# A minibinder against a RelE/StbE toxin, substitution by substitution

A methionine on a target helix lay at the center of this site, its flexible, nonpolar side chain met by two strands of a 66-residue minibinder. The target was a bacterial mRNA interferase of the RelE/StbE family, the toxin of a type II toxin-antitoxin system.

Target sequence: MRTIERSSTFKRDYKHTKANPQHRSDLDALVMKILAALVADQTLPASNRDHALSGQWTGNRECHIKPDLLLVYRKLDHNILRLVRLGSHSELFS

Starting binder: QGDKIYLFYFEVKSSKGEFTLFHIVKKDKNGNLDVAEVPPDADDEEAKKRAEELKKEVKKEVLSLQ

This is the structural model for those sequences.
Amino acid sequence: MRTIERSSTFKRDYKHTKANPQHRSDLDALVMKILAALVADQTLPASNRDHALSGQWTGNRECHIKPDLLLVYRKLDHNILRLVRLGSHSELFS
Amino acid sequence: QGDKIYLFYFEVKSSKGEFTLFHIVKKDKNGNLDVAEVPPDADDEEAKKRAEELKKEVKKEVLSLQ
């Protein structure tokens, strides 16, 4: 399985998202399921809409933990999963 | 495959704040474990100690689930 790294921005994003009442009770469980698939290089379900980003985000991917809760991540080398950002579309891409 | 996956997360407090530790444990058919984790901050020694303690407890729990 891959080694997980996180950016300092992701740490702040996670704390911010966890403070939102819409996400407080289920964020950890939903993130855990996504991480379990990603560290094992398993394909995410179609409902997560996992896809590569472009432009200034080239090299990153995004998936939908919820319809408007996005995880931005990248896979480095064959053994690193880097957690980059977490948030709504407007929070990350406005 | 014959591998089993176990998922754990823990809310942890330190003097530097609150955070969630994630442990993803893979157990193969021979009982060998592989662990992926979201580590605490490199400068949070209290959290790092707690993470190592929880990792040991998670491995013990998974091994007892035969």

All structures and binding effects described here were computed by a predictive model, not measured in a laboratory. In each round, a script made one or two substitutions in the template, meaning the best design so far. Substituted residues always belonged to the binder.

## Round 1: Thr20Asp

Thr20, on the second strand, lay against target Asp28 and hydrogen-bonded to it. With Thr20Asp introduced, binding was predicted to weaken, and the starting design remained the template. The variant could not be placed reliably on the target. Probably a hydrogen bond had been exchanged for repulsion between two carboxylates.

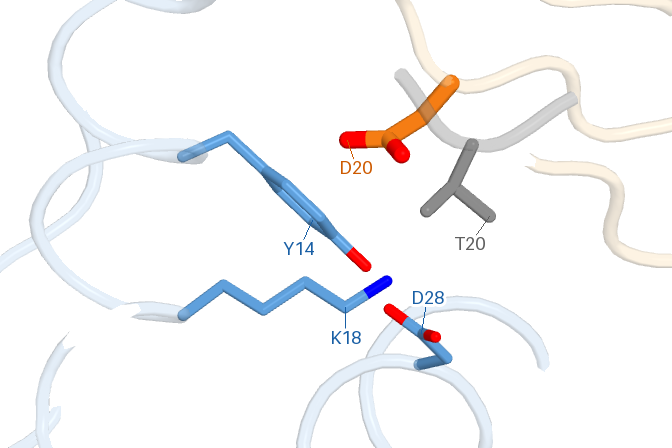
Thr20Asp beside target Tyr14, Lys18 and Asp28, with the old side chain gray, the new one orange and target residues blue. The close-ups each come from a single predicted structure, whose polar contacts are dashed; the text counts only contacts that most of the models share.

## Round 2: Phe22Leu + Glu37Trp

Phe22, on the second strand, nestled among target Tyr14, Asp28, Val31, Met32 and Leu35, while third-strand Glu37 grazed target Ile4. Carrying both substitutions, the binder was expected to bind less readily and was set aside. No dependable complex emerged. Leucine may have underfilled the space occupied by the ring, although the bulky tryptophan could also have interfered.

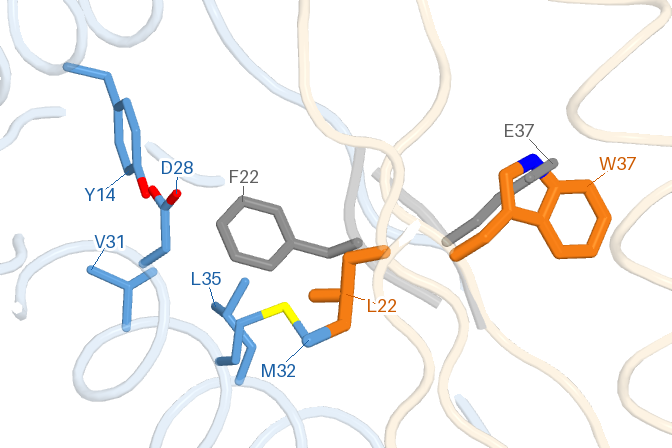
Phe22Leu + Glu37Trp, with target Tyr14, Asp28, Val31, Met32 and Leu35.

## Round 3: Leu7Phe + Asp41Leu

Leu7, on the first strand, rested on target Met32 and Ala36, and loop residue Asp41 formed salt bridges with target Arg6 and Lys11. This variant was predicted to bind far less tightly than the template, and its placement was uncertain. Leucine cannot form salt bridges, and phenylalanine might have crowded the helix, but the two effects were not separable.

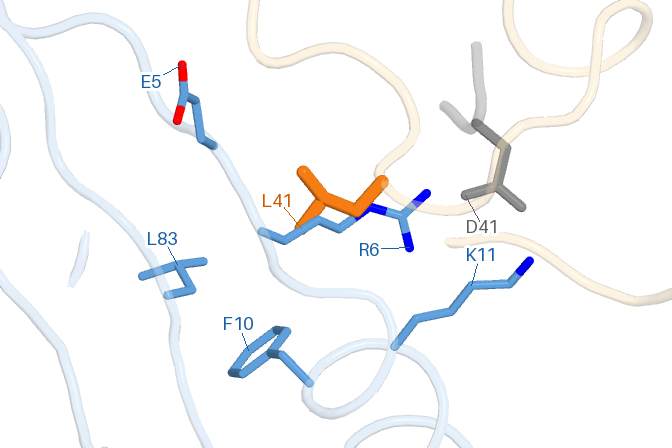
Asp41Leu, with target Glu5, Arg6, Phe10, Lys11 and Leu83.

## Round 4: Leu7Glu

Leu7, the nonpolar neighbor of target Met32 and Ala36, was now changed alone. The modelled interaction gained greatly in strength, and this variant became the template.

Glu7 kept both contacts, while binder Ile24 lost its contact with target Leu35. Glutamate has two methylene groups that can rest on a nonpolar surface while its charged tip stays in water. Attraction to nearby target Lys33 plausibly helped, although no salt bridge was evident at this stage and the contacts alone did not explain the gain.

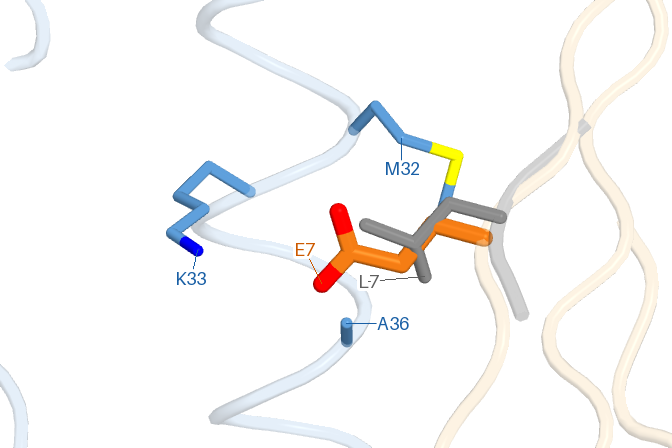
Leu7Glu, with target Met32, Lys33 and Ala36.

## Round 5: Thr20Lys

Thr20, the hydrogen-bond partner of target Asp28, was replaced by a long, positive side chain. Thr20Lys was predicted to be strongly unfavorable for binding, and gave no trustworthy arrangement of the two proteins. Since both charges had now fared poorly here, threonine's compact shape, hydroxyl group and preference for strands probably mattered more than charge pairing.

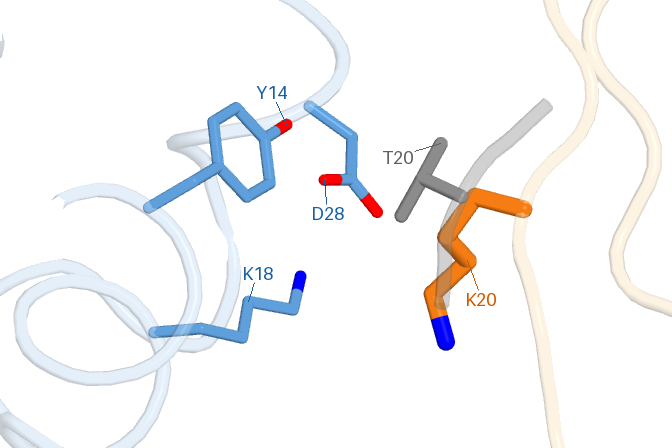
Thr20Lys, with target Tyr14, Lys18 and Asp28.

## Round 6: Tyr9Ala + Val38Thr

First-strand Tyr9 covered target Asp28, Ala29 and Met32, and loop residue Val38 touched target Ile4 and Arg6. The variant lost predicted affinity and was not kept.

Ala9 reached only Met32, whereas Thr38 retained both of valine's partners. Elsewhere, binder Thr20 gained a hydrogen bond to target Lys18, binder Ile24 traded target Met32 for Leu35, and binder Asp41 lost its salt bridge with target Arg6. Reduced coverage of the helix was a likely cost, though neither substitution was tested alone.

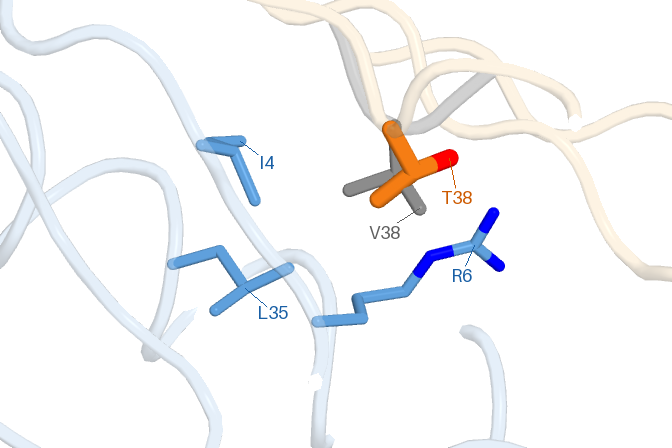
Val38Thr, with target Ile4, Arg6 and Leu35.

## Round 7: Glu37Pro

Glu37 made only glancing contact with target Ile4. Once proline was introduced, binding was predicted to weaken sharply, with no well-defined complex. So slight a contact hardly explained the loss. Proline lacks a backbone amide hydrogen and restricts the chain's angles, so it may have distorted the third strand.

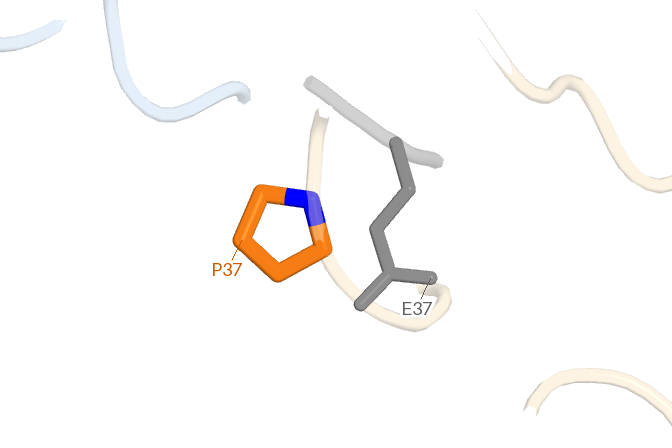
Glu37Pro, with no target residue near enough to be drawn.

## Round 8: Ile5Asn + Phe22Trp

Ile5, on the first strand, brushed target Ala36 and Gln42, while Phe22 occupied the patch around target Val31, Met32 and Leu35. So altered, the binder was expected to bind far less readily, and its position was unresolved. Tryptophan may have been too large for the patch, or asparagine, a poor strand former, may have loosened the sheet.

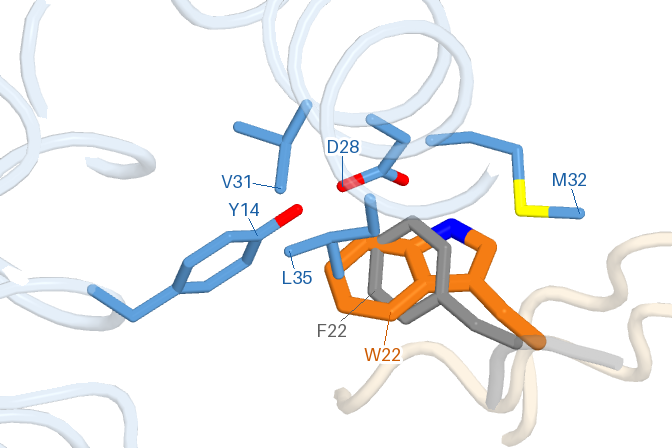
Phe22Trp, with target Tyr14, Asp28, Val31, Met32 and Leu35.

## Round 9: Glu7Met + Asp41Gln

Glu7 lay on target Met32 and Ala36, and Asp41 paired with target Arg6 and Lys11. The variant lacking these two acids was computed to bind far less tightly than the template.

Met7 kept the same neighbors, but Gln41 merely leaned on Lys11, with both salt bridges gone. Binder Ile24 again exchanged target Met32 for Leu35. Removing negative charge near basic target residues was the likely problem, though each position's share was unknown.

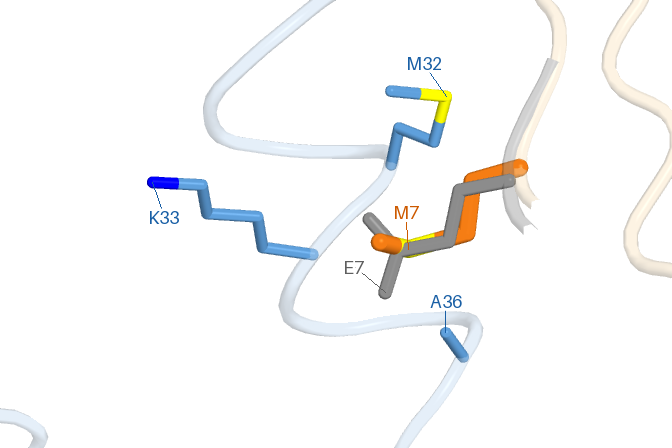
Glu7Met, with target Met32, Lys33 and Ala36.

## Round 10: Lys26Glu + Glu37Tyr

Second-strand Lys26 rested against target Met1, and Glu37 skimmed target Ile4. The modelled interaction lost much of its strength against the template, leaving no reliable contacts to inspect. Glutamate might have covered Met1 less well than lysine's longer hydrocarbon stem, but an effect of the tyrosine could not be excluded.

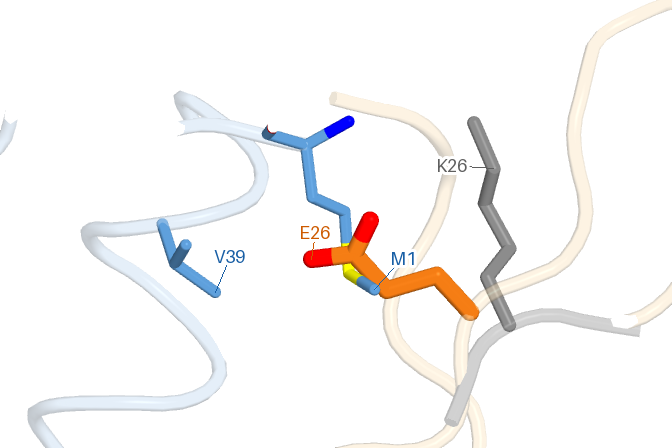
Lys26Glu, with target Met1 and Val39.

## Round 11: Ile24Tyr

Ile24, on the second strand, sat among target Met1, Met32, Ala36 and Val39. Ile24Tyr was predicted to be highly unfavorable for binding, and the binder found no convincing position. This nonpolar hollow apparently suited a compact, branched side chain and had too little room for a rigid ring with a polar tip.

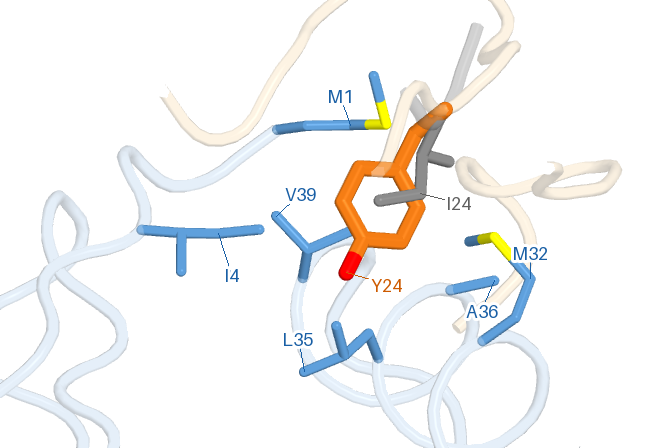
Ile24Tyr, with target Met1, Ile4, Met32, Leu35, Ala36 and Val39.

## Round 12: Tyr9Arg

Tyr9 spread its ring over target Asp28, Ala29 and Met32. The Tyr9Arg variant lost a great deal of predicted affinity.

Arg9 touched the same residues without forming a salt bridge to Asp28. Binder Glu11 lost its salt bridge with target Lys18, and binder Phe22 parted from target Tyr14, although binder Ile24 regained target Leu35. Together with the alanine variant, this suggested that tyrosine helped seat the whole sheet.

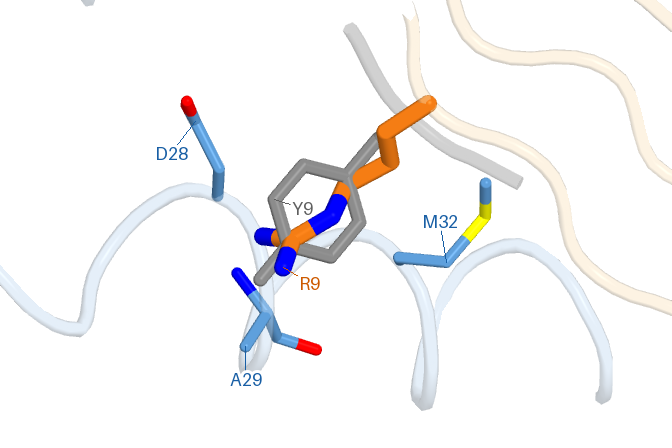
Tyr9Arg, with target Asp28, Ala29 and Met32.

## Round 13: Ile24Thr + Asp34Ala

Ile24 filled the hollow beside target Met32 and Val39, while third-strand Asp34 touched target Met1 and hydrogen-bonded to its backbone. With both replaced, binding was predicted to weaken greatly, and no clear binding geometry remained. Threonine offers less nonpolar surface and alanine's side chain cannot hydrogen-bond, so either could have been responsible.

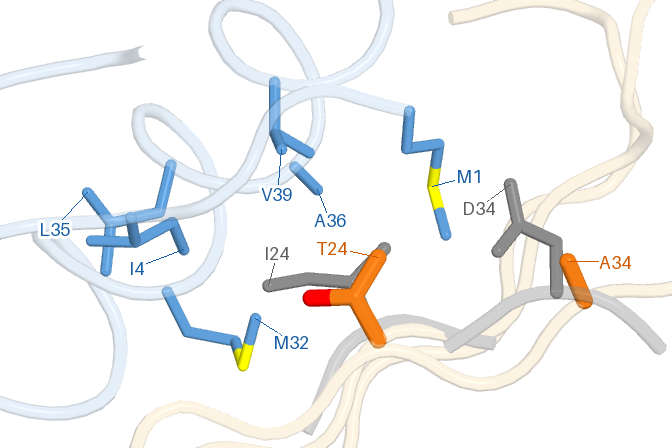
Ile24Thr + Asp34Ala, with target Met1, Ile4, Met32, Leu35, Ala36 and Val39.

## Round 14: Tyr9Trp + Phe22Tyr

Tyr9 and Phe22 both pressed on target Asp28 and Met32. With these aromatic side chains enlarged, the binder was expected to bind much less readily and could not be positioned with confidence. The added hydroxyl at position 22 may have been costly to bury, or tryptophan may have fitted poorly at position 9. Aromatic character alone seemed insufficient.

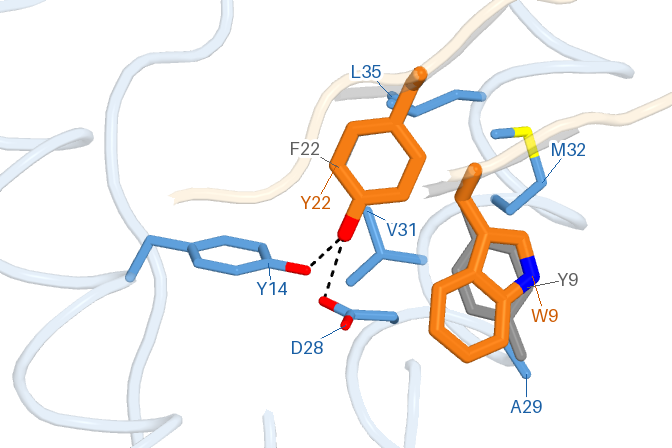
Tyr9Trp + Phe22Tyr, with target Tyr14, Asp28, Ala29, Val31, Met32 and Leu35.

## Round 15: Phe8Ile + Lys26Ile

First-strand Phe8 scarcely reached target Met32, and Lys26 lay against target Met1. This variant was predicted to bind far less tightly than the template. Without a credible complex, the cause stayed unclear. Phe8 may have supported the binder's own fold, or branched isoleucine may have lacked lysine's reach.

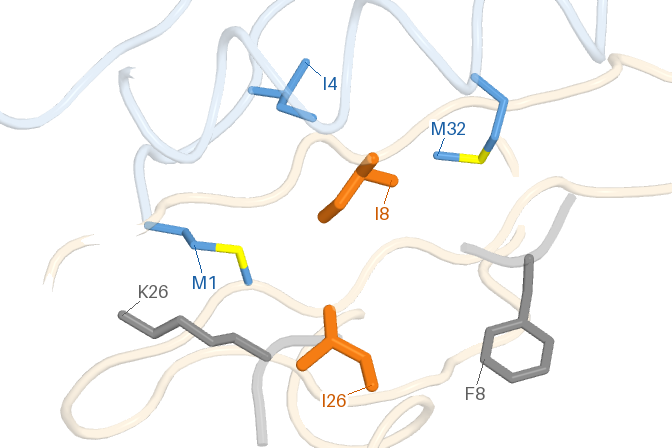
Phe8Ile + Lys26Ile, with target Met1, Ile4 and Met32.

## Round 16: Phe19Asp + Val38Thr

Phe19, on the second strand, had no persistent target contact, while Val38 touched target Ile4 and Arg6. The computed interaction gained strength, and both substitutions joined Leu7Glu in the template.

Asp19 formed a salt bridge with target Arg6, and Thr38 kept valine's contacts. As in round 6, which shared Val38Thr, binder Thr20 gained a hydrogen bond to target Lys18 and binder Asp41 lost its bridge to Arg6. This time the arginine had a replacement partner, a plausible source of the gain, although Phe19Asp was never tested alone.

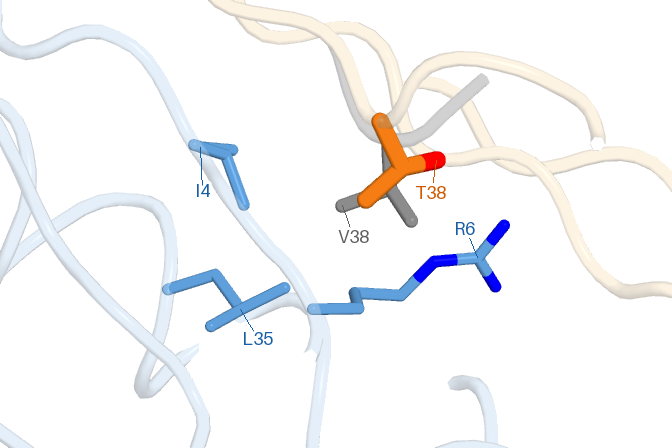
Val38Thr, with target Ile4, Arg6 and Leu35.

## Round 17: Asp34Glu + Glu37Arg

Asp34 held the backbone of target Met1 through a hydrogen bond, and Glu37 lightly touched target Ile4. The pair of substitutions was predicted to be very unfavorable for binding, with no dependable placement. An extra methylene could have misaligned the hydrogen bond, or the charge reversal could have been unwelcome near the target's basic residues.

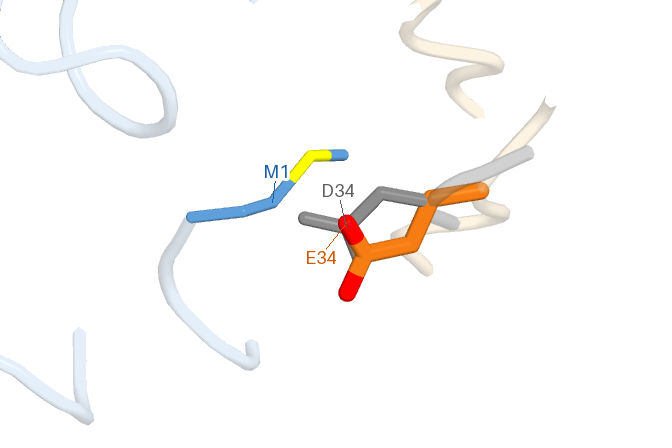
Asp34Glu, with target Met1.

## Round 18: Glu11Asp + His23Tyr

First-strand Glu11 formed a salt bridge with target Lys18 but also lay near the like charge of target Asp28. Second-strand His23 only brushed target Met32. The variant gained predicted affinity and became the template.

Asp11 kept both the bridge and the acidic neighbor, and Tyr23 remained marginal, so the contacts did not explain the improvement. A shorter acid might have paired with less loss of flexibility, or tyrosine might have steadied the strand.

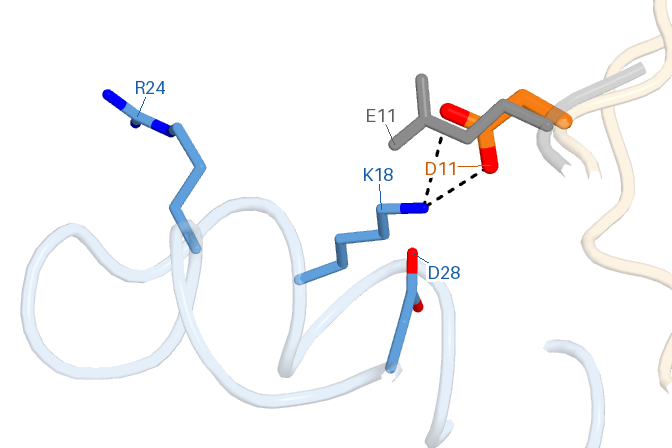
Glu11Asp, with target Lys18, Arg24 and Asp28.

## The resulting design

The best design carried Leu7Glu + Glu11Asp + Phe19Asp + His23Tyr + Val38Thr. It was predicted to bind far better than the starting binder, through a confidently modelled interface.

Final binder: QGDKIYEFYFDVKSSKGEDTLFYIVKKDKNGNLDVAETPPDADDEEAKKRAEELKKEVKKEVLSLQ

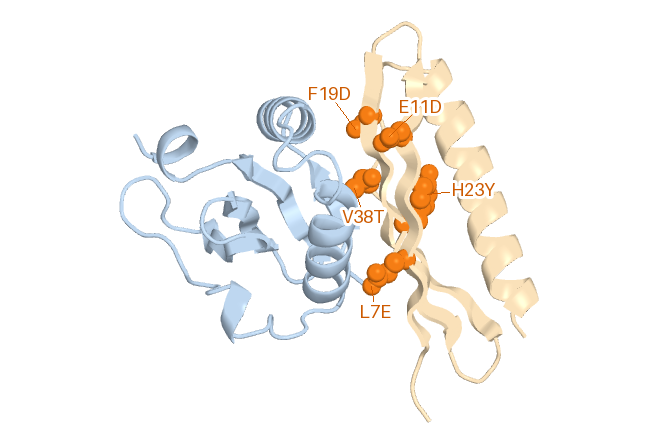
The whole final complex, with the target pale blue, the binder pale orange and side chains that differ from the start as orange spheres.

## What this target wanted from a binder

The predictions favored a closely fitted core around target Met32, made of tyrosine at binder position 9, phenylalanine at 22 and isoleucine at 24. Beside it, binder Lys26, Asp34 and Ala36 gathered around target Met1, with Asp34 supplying a hydrogen bond.

Around that core, they favored acids facing the target's basic residues. In the final model, binder Glu7, Asp11, Asp19 and Asp41 paired with target Lys33, Lys18, Arg6 and Lys11, respectively. Small, neutral threonine suited position 20, where it hydrogen-bonded to target Lys18, and was accommodated at 38, against target Ile4 and Arg6. Backbone hydrogen bonds also linked binder Glu18 to target Lys15, and binder Thr20 and Pro39 to target Arg6.

The predictions argued most directly against either charge at position 20, arginine at 9, tyrosine at 24 and proline at 37. Less certainly, because the substitutions came in pairs, they also disfavored resizing Phe22, neutralizing Asp41, and replacing Lys26 or Asp34.